The starting design is a 64-residue minibinder that lays its third helix against a metal-dependent phosphohydrolase from Actinomycetota.

Target sequence: MTPATSLAEVVSLYQRWGDDNYDEDLSQLAHAEQTAARAVASGSGEALIAAALLHDVGHLLHLAALSDARHETSGPAYLGALFGPDITDPIALHVEAKRYLCAVDATYHDTLSVGSRQSLVRQGGPMTATDSAAFETQPGWGDAVQLRRWDDEGKVDGLTVAPLAEYLPLLEGLRR

Starting binder: MTLRQQLLAEVAREMRRHPDVPMTREEATEIAEEFVRENGITDESQAERLAALARIFAAVENAQ

Predicted structure:
């Protein structure tokens, strides 16, 4: 899989594949937009807003037959020519952040959507205490935890938020 | 408090003055443009990002 060299490539991927269902009532594009909207509402920095918007791009790479890798691996690899680690590290860690939260927050597991609980099983389940400690040493781990919480919130059926196109000035300012 | 945070607070304050009327994209843009002028922001890329963030924030708040 070749990394993206332009924002137009990334936008085209969402235009062609973003309407595919994330779940029964939510598209991949809608989920991306809702996750980014949570980051904006929280007063987050621009890099983490971009990470929220693009965090699931790896699913679109799979739909486009450009990668069979896990989305938290293929997404950062795809974005790495355009954006720095302040964006790609939280994305790379956001699945591990779910496993981490299940281990350190006793109430978190029961708040997950059905889809997220099902995928948790395939992803290795809650972290052990040893894995949690190791996770806390990784660059970007705190941002990944925050991104994960927005990811969980960005699943509201029928909610319309700002479209991806509104984020283009922000993405242009962040690109390398 | 960052300029971004200050701008979004101004947008929120204006929206609370008219709680039953959704803020339009144009209104959010106007608030951001005035904020940019008042704060002496001359970098066009920064001004564009602030205007986009104001519009995104207004859309989020309108949905609530």
């Amino acid at each position: 899989m070749t990394p993206a060299t332009s924002l137009a490539e990334v936008v085209s991927l969402y235009q062609r594949w973003g309407d595919d269902n994330y779940d029964e009532d939510l598209s991949q594009l809608a989920h991306a937009e809702q996750t980014a909207a949570r980051a904006v509402a929280s007063g987050s920095g621009e890099a983490l807003i971009a990470a929220a918007l693009l965090h699931d791009v790896g699913h679109l790479l799979h739909l486009a037959a450009l990668s069979d890798a896990r989305h938290e691996t293929s997404g950062p690899a795809y974005l790495g020519a355009l954006f720095g680690p302040d964006i790609t590290d939280p994305i790379a860690l956001h699945v591990e952040a779910k496993r981490y939260l299940c281990a350190v927050d006793a109430t978190y597991h029961d708040t997950l959507s059905v889809g997220s609980r099902q995928s948790l099983v395939r992803q290795g389940g809650p972290m052990t205490a040893t894995d949690s400690a190791a996770f806390e040493t990784q660059p970007g781990w705190g941002d990944a935890v925050q991104l994960r919480r927005w990811d969980d919130e960005g699943k509201v059926d029928g909610l319309t938020v700002a479209p991806l196109a509104e984020y283009l000035p922000l993405l242009e300012g962040l690109r390398r | 408090m960052t300029l971004r945070q200050q701008l979004l607070a101004e947008v929120a304050r204006e929206m609370r003055r008219h709680p039953d009327v959704p803020m339009t994209r144009e209104e959010a843009t106007e608030i951001a443009e005035e904020f940019v002028r008042e704060n002496g922001i001359t970098d066009e890329s920064q001004a564009e990002r602030l205007a986009a963030l104001a519009r995104i924030f207004a859309a989020v708040e309108n949905a609530q």

Along that helix, binder Ile56 sits among target Val40, Ala162, Glu166 and Tyr167, while binder Phe57 and Val60 cover target Ala37, Val40 and Ala41. Binder Arg49 forms a salt bridge with target Glu46, and binder Arg25 and Arg55 pair with target Glu166. From the first helix, Arg4 hydrogen-bonds to the target backbone at Gly43 and Ser44.

All structures and binding effects here are computed estimates, with no experiment behind them. Every mutation is in the binder, and each mutant is built on and compared with the incumbent, the best design so far.

## Mutant 1: Ser45

The serine 45 to glycine mutant is predicted to bind about as well as the starting design. Neither side chain nor backbone at this third-helix position keeps steady contact with the target, so there seems little to lose. Ser45 stays.

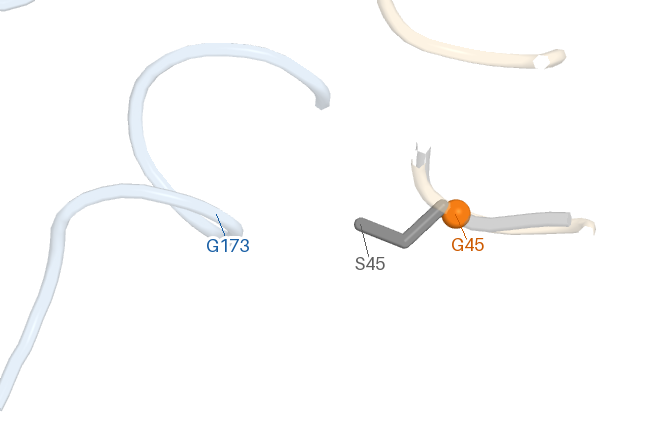
Serine 45 to glycine near target Gly173, with the old side chain gray, the new one orange and the target blue. The close-ups each come from a single predicted structure, whose polar contacts are dashed; a bond that most other predictions lack is treated as absent in the text.

## Mutant 2: Phe57

Following phenylalanine 57 to tyrosine, the complex shows impaired predicted binding. Phe57 rests on target Val40 and Ala41, whereas the mutant has no reliable placement. An added hydroxyl may be awkward on that nonpolar patch in this particular design, but the cause is uncertain. Phe57 stays.

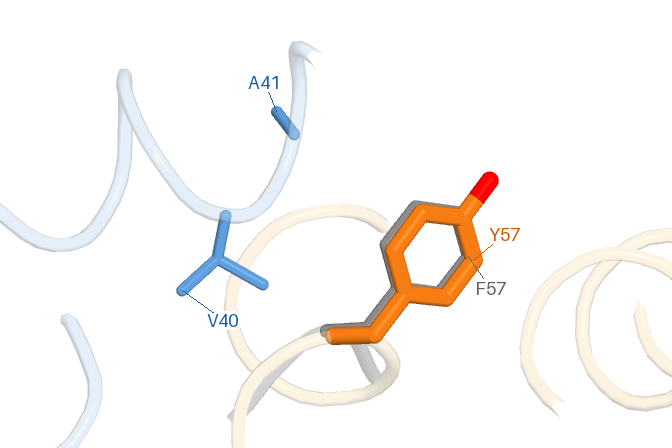
Phenylalanine 57 to tyrosine, with target Val40 and Ala41.

## Mutant 3: Ala52

Alanine 52 to lysine makes the design a poorer predicted binder. The alanine's methyl group lies against target Pro169, and with lysine the model cannot settle on a binding mode. A long, charged side chain probably fits badly where the helix passes so close. The mutation is dropped.

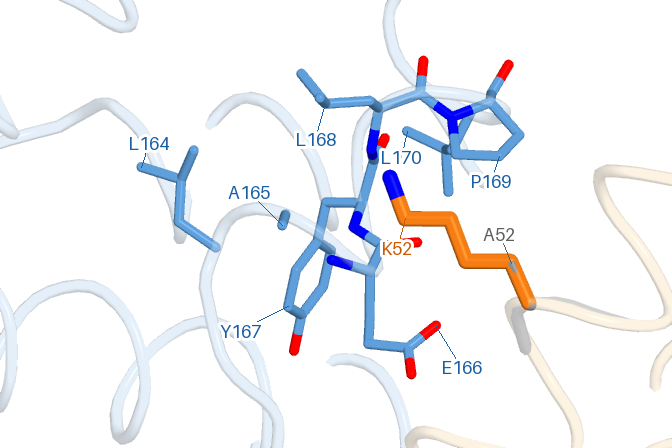
Alanine 52 to lysine, overlaid on the earlier pose, with target residues Leu164 through Leu170.

## Mutant 4: Ile56

Isoleucine 56 to glycine sharply lowers predicted affinity. Ile56 fills the space among target Val40, Ala162, Glu166 and Tyr167, and no convincing complex emerges without it. Glycine removes that hydrophobic packing and also tends to weaken helices, so both effects may contribute. Ile56 stays.

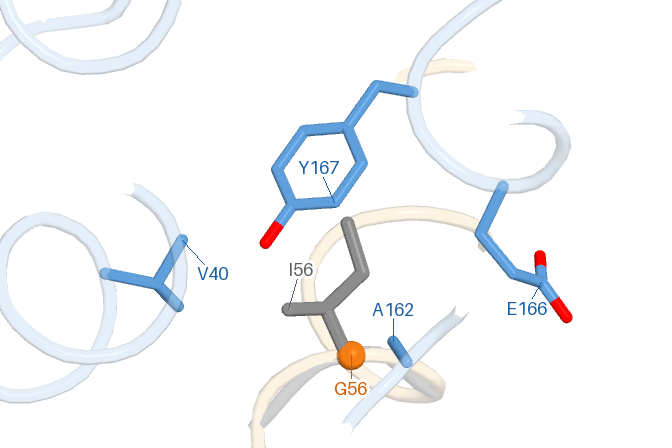
Isoleucine 56 to glycine, overlaid on the earlier pose, with target Val40, Ala162, Glu166 and Tyr167.

## Mutant 5: Arg49 and Glu61

With arginine 49 to lysine and glutamate 61 to lysine together, predicted binding improves. Lys49 keeps the salt bridge to target Glu46 and the packing on Pro169 and Leu170, while position 61 has no steady contact before or after. Binder Leu53 gains target Leu170, and Arg4 loses its bond to target Gly43. This comparison alone cannot apportion the credit. The double mutant becomes the incumbent.

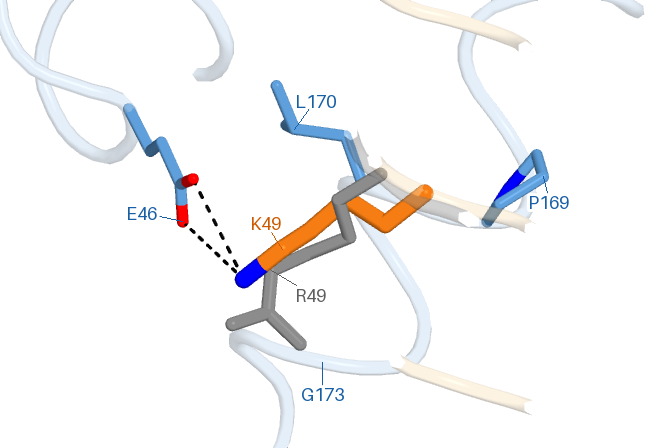
Arginine 49 to lysine, with target Glu46, Pro169, Leu170 and Gly173.

## Mutant 6: Lys49

Changing lysine 49 back to arginine greatly helps predicted binding. Arginine engages the same target Glu46, Pro169 and Leu170, perhaps more favorably through its longer reach and flat guanidinium group. Binder Arg4 regains target Gly43, and Leu53 and Phe57 pick up packing on target Val40 and Ala41, respectively.

This new incumbent differs from the start only by Lys61, which isolates that mutation as beneficial. Direct contacts don't explain why, though removing a negative charge might suit a target site bearing glutamates.

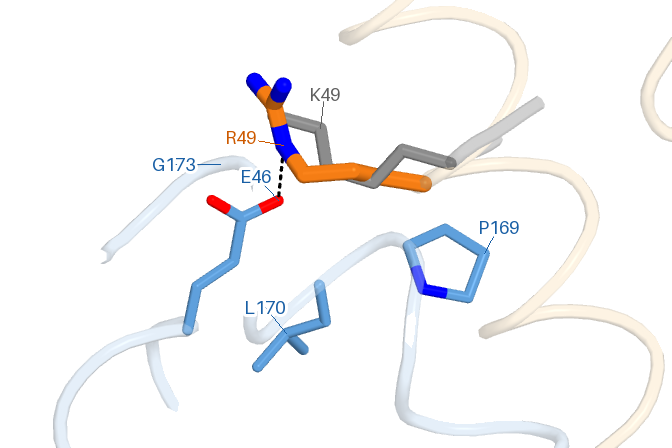
Lysine 49 to arginine, with target Glu46, Pro169, Leu170 and Gly173.

## Mutant 7: Val60

The valine 60 to tyrosine mutant is a better predicted binder than the incumbent. Valine reaches only target Ala37, while the tyrosine spreads across Ala37, Arg38 and Ala41. Small alanines plausibly leave room for a broad ring to lie against the target helix. Tyr60 is carried forward alongside Lys61.

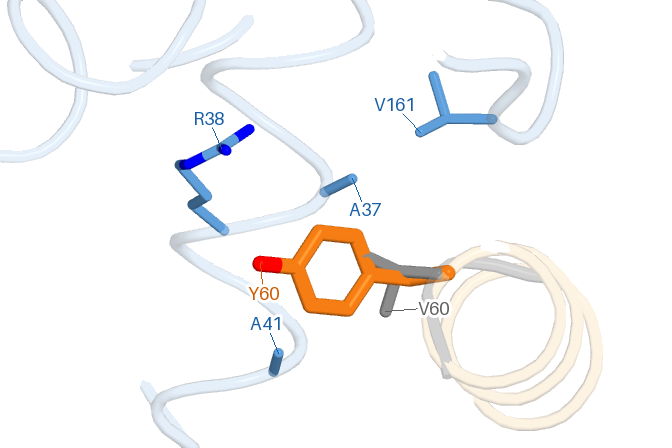
Valine 60 to tyrosine, with target Ala37, Arg38, Ala41 and Val161.

## Mutant 8: Phe57

After phenylalanine 57 to lysine, modeled binding is badly impaired. The ring packs against target Ala41, but lysine finds no lasting partner. That nonpolar spot offers nothing to pair with a charge, and losing its cover probably accounts for the drop. Phe57 stays.

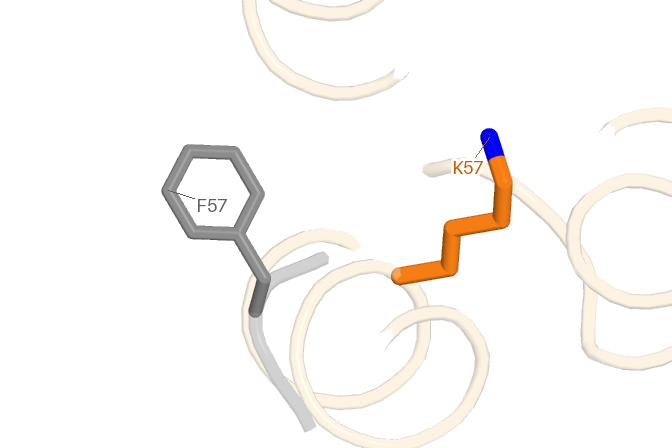
Phenylalanine 57 to lysine, with the old binder overlaid on the new pose and no target residue near enough to draw.

## Mutant 9: Arg4 and Ala59

Arginine 4 to alanine plus alanine 59 to tyrosine gives a roughly equivalent predicted binder. Position 4 gives up its hydrogen bonds to target Gly43 and Ser44. Tyr59 extends beyond target Ala162 to Val161, Pro163 and Glu166, and binder Ala52 gains contact with target Pro169. A loss and a gain may cancel, or both may be minor. Neither mutation is kept.

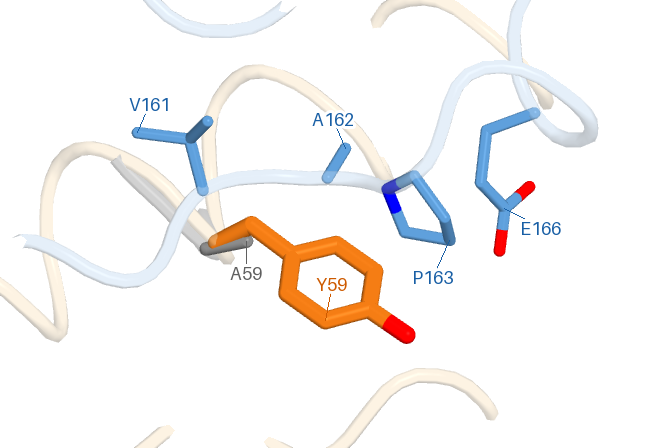
Alanine 59 to tyrosine, with target Val161, Ala162, Pro163 and Glu166.

## Mutant 10: Arg49 and Arg55

Arginine 49 to isoleucine with arginine 55 to lysine steeply lowers predicted affinity. The arginines form salt bridges to target Glu46 and Glu166, respectively, and the mutant cannot be placed with confidence. Isoleucine cannot pair with a carboxylate, making it the likelier culprit, but lysine's shorter reach could matter too. Both arginines stay.

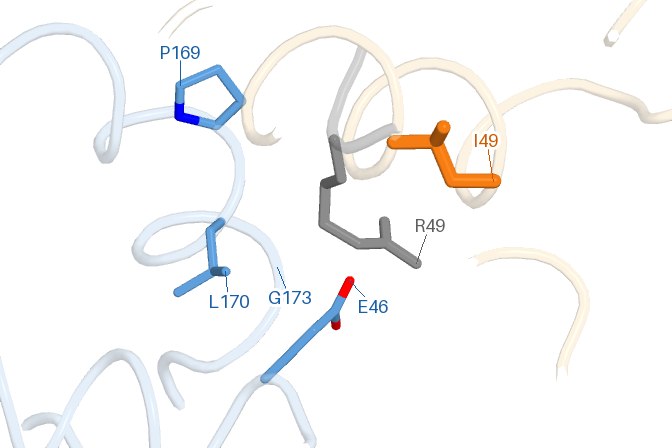
Arginine 49 to isoleucine, overlaid on the earlier pose, with target Glu46, Pro169, Leu170 and Gly173.

## Mutant 11: Tyr60

For tyrosine 60 to phenylalanine, predicted binding holds. Phenylalanine covers the same target Ala37, Arg38 and Ala41, suggesting that the ring does the work and the hydroxyl adds little. The incumbent keeps Tyr60.

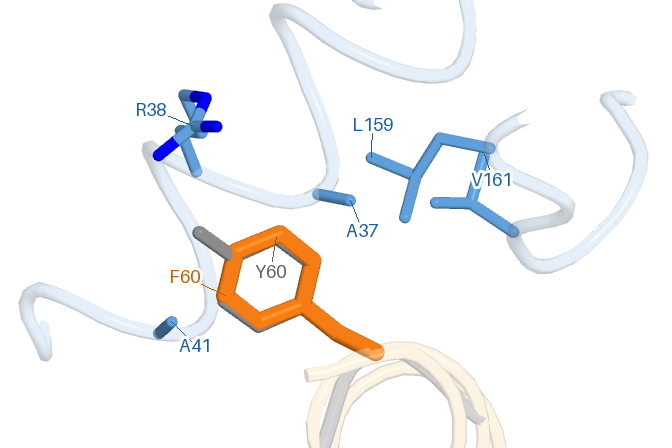
Tyrosine 60 to phenylalanine, with target Ala37, Arg38, Ala41, Leu159 and Val161.

## Mutant 12: Glu48 and Ala59

Combining glutamate 48 to alanine with alanine 59 to aspartate severely hurts predicted binding. Position 48 only grazes target Pro169 either way. Asp59 still meets target Ala162, but the binder shifts and its Ala63 loses target Leu159. A carboxylate against nonpolar surface, not far from target Glu166, is a plausible cause, although the mutations are not separated. Both are dropped.

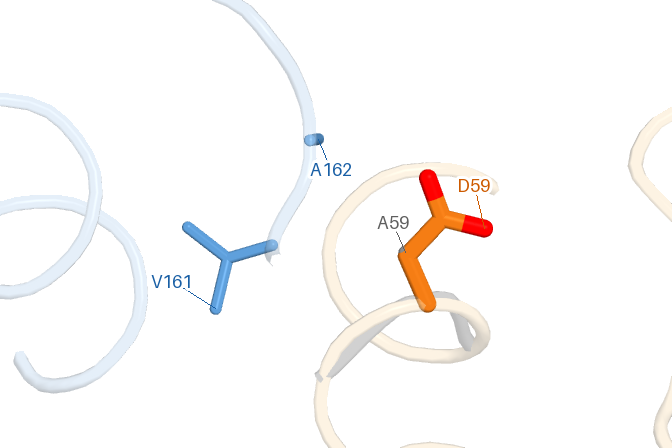
Alanine 59 to aspartate, with target Val161 and Ala162.

## Mutant 13: Phe57

The phenylalanine 57 to tyrosine mutant, now built on Tyr60 and Lys61, is predicted to bind about as well as the incumbent. Either ring rests on target Ala41. The same mutation is harmful in the starting design, so its cost depends on context, and the improved interface may absorb it. Phe57 stays.

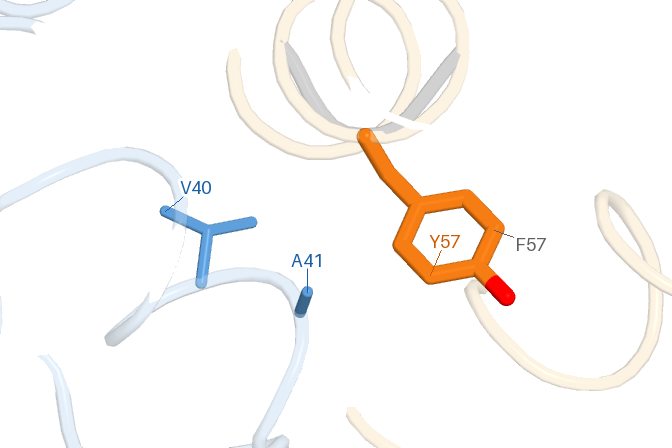
Phenylalanine 57 to tyrosine, with target Val40 and Ala41.

## Mutant 14: Glu34 and Glu48

Following glutamate 34 to lysine and glutamate 48 to lysine, computed binding is essentially unchanged. Position 34, on the second helix, has no steady target contact, and position 48 still just brushes target Pro169. Extra positive charge is evidently no general recipe, whatever it does at position 61. Neither mutation is kept.

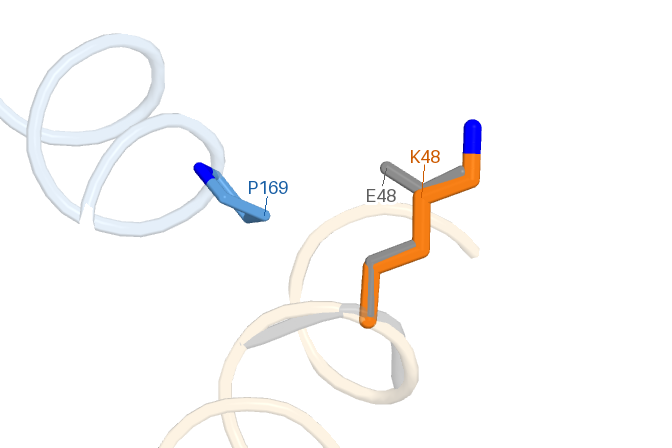
Glutamate 48 to lysine, with target Pro169.

## Mutant 15: Phe57

Phenylalanine 57 to leucine leaves the design a comparable predicted binder. Leucine preserves the contact with target Ala41, so a sizable hydrophobic side chain seems able to serve here without being aromatic. The incumbent is unchanged.

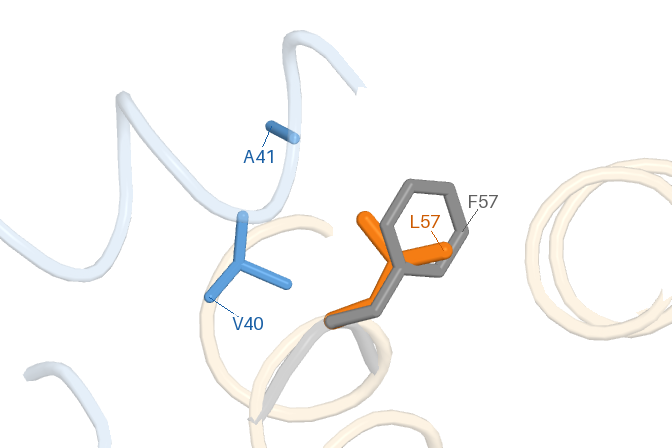
Phenylalanine 57 to leucine, with target Val40 and Ala41.

## Mutant 16: Ile56 and Tyr60

Isoleucine 56 to methionine with tyrosine 60 to glutamine cuts predicted affinity drastically. Ile56's packing around target Val40 and Tyr167 and Tyr60's cover of target Ala37, Arg38 and Ala41 give way to an uncertain pose. Flexible methionine may fit less snugly, and polar glutamine may replace a ring poorly, but their shares are unknown. Both are dropped.

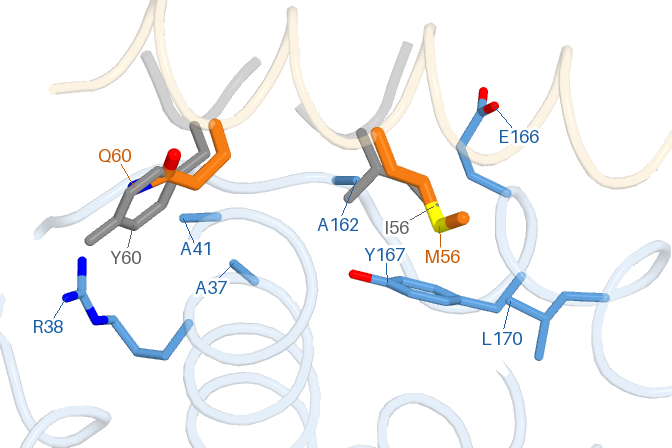
Isoleucine 56 to methionine and tyrosine 60 to glutamine, with target Ala37, Arg38, Ala41, Ala162, Glu166, Tyr167 and Leu170.

## Mutant 17: Tyr60

With tyrosine 60 to serine, predicted binding worsens greatly. Serine hydrogen-bonds to the backbone of target Ala37 and touches Val40 and Ala41, but no longer reaches Arg38. Binder Arg4 and Gln5 lose their bonds to target Gly43, and Arg49 loses target Leu170. New packing by binder Arg4, Ala52 and Phe57 apparently cannot make up for these losses and the missing ring. Tyr60 stays.

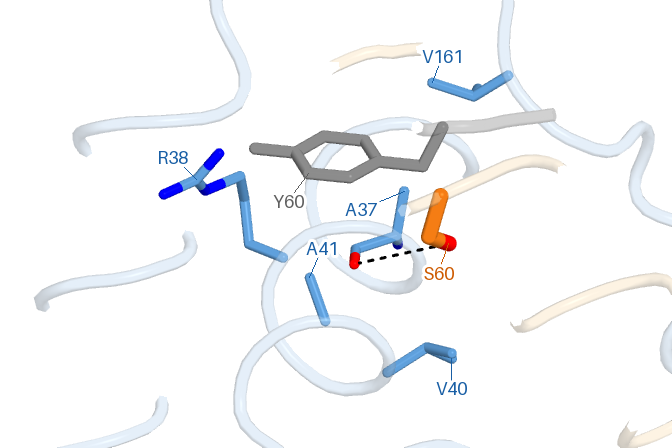
Tyrosine 60 to serine, with target Ala37, Arg38, Val40, Ala41 and Val161.

## Mutant 18: Arg49 and Phe57

Arginine 49 to asparagine plus phenylalanine 57 to isoleucine hurts predicted binding a great deal. Asn49 trades the salt bridge with target Glu46 for a hydrogen bond and loses Pro169, while binder Arg4 loses target Gly43. Ile57 still packs on target Ala41. Since leucine is tolerated at 57, suspicion falls on position 49, though isoleucine's different branching could contribute. Neither is kept.

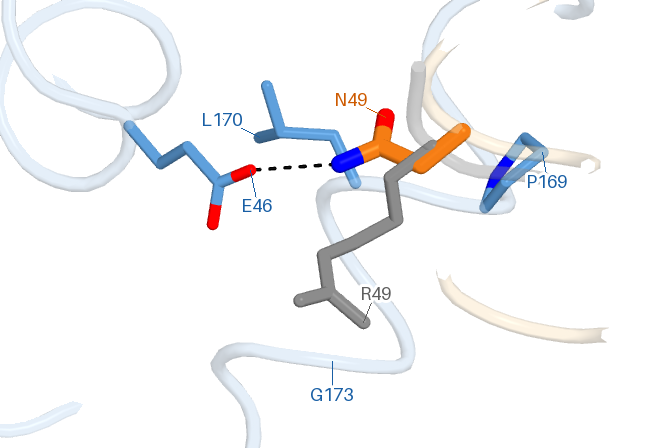
Arginine 49 to asparagine, with target Glu46, Pro169, Leu170 and Gly173.

## What the target favors

The best design overall is mutant 7, which carries valine 60 to tyrosine and glutamate 61 to lysine and is predicted to bind far better than the start.

Final binder: MTLRQQLLAEVAREMRRHPDVPMTREEATEIAEEFVRENGITDESQAERLAALARIFAAYKNAQ

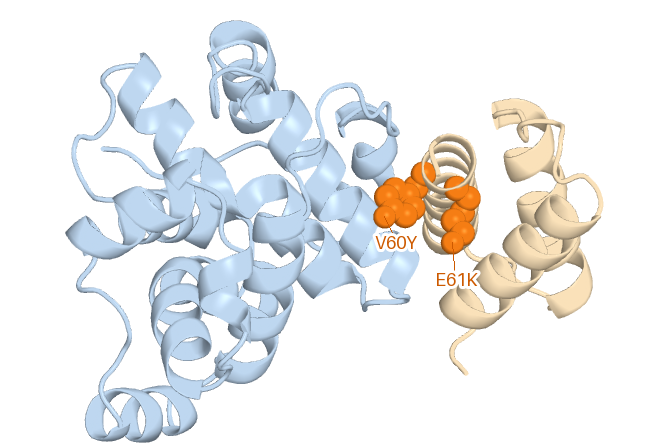
The final complex, with the target pale blue, the binder pale orange and the side chains that differ from the start as orange spheres.

The predictions favor a helix with a hydrophobic center and arginines facing the target's glutamates. Binder Ile56 fills the space by target Val40 and Tyr167. Position 57 suits phenylalanine or leucine against target Ala41, with tyrosine tolerated only in the improved design. Position 60 does best with an aromatic ring over target Ala37, Arg38 and Ala41.

At position 49, arginine is preferred even to lysine for pairing with target Glu46 while lying on Pro169 and Leu170. Binder Arg25 and Arg55 pair with target Glu166, though their individual value is untested. Lysine is favored over glutamate at 61 despite making no steady contact.

The models argue against lysine at 52 or 57, glycine at 56 and serine at 60. Less certainly, because the evidence comes from double mutants, they also disfavor an uncharged residue at 49 and an acidic one at 59.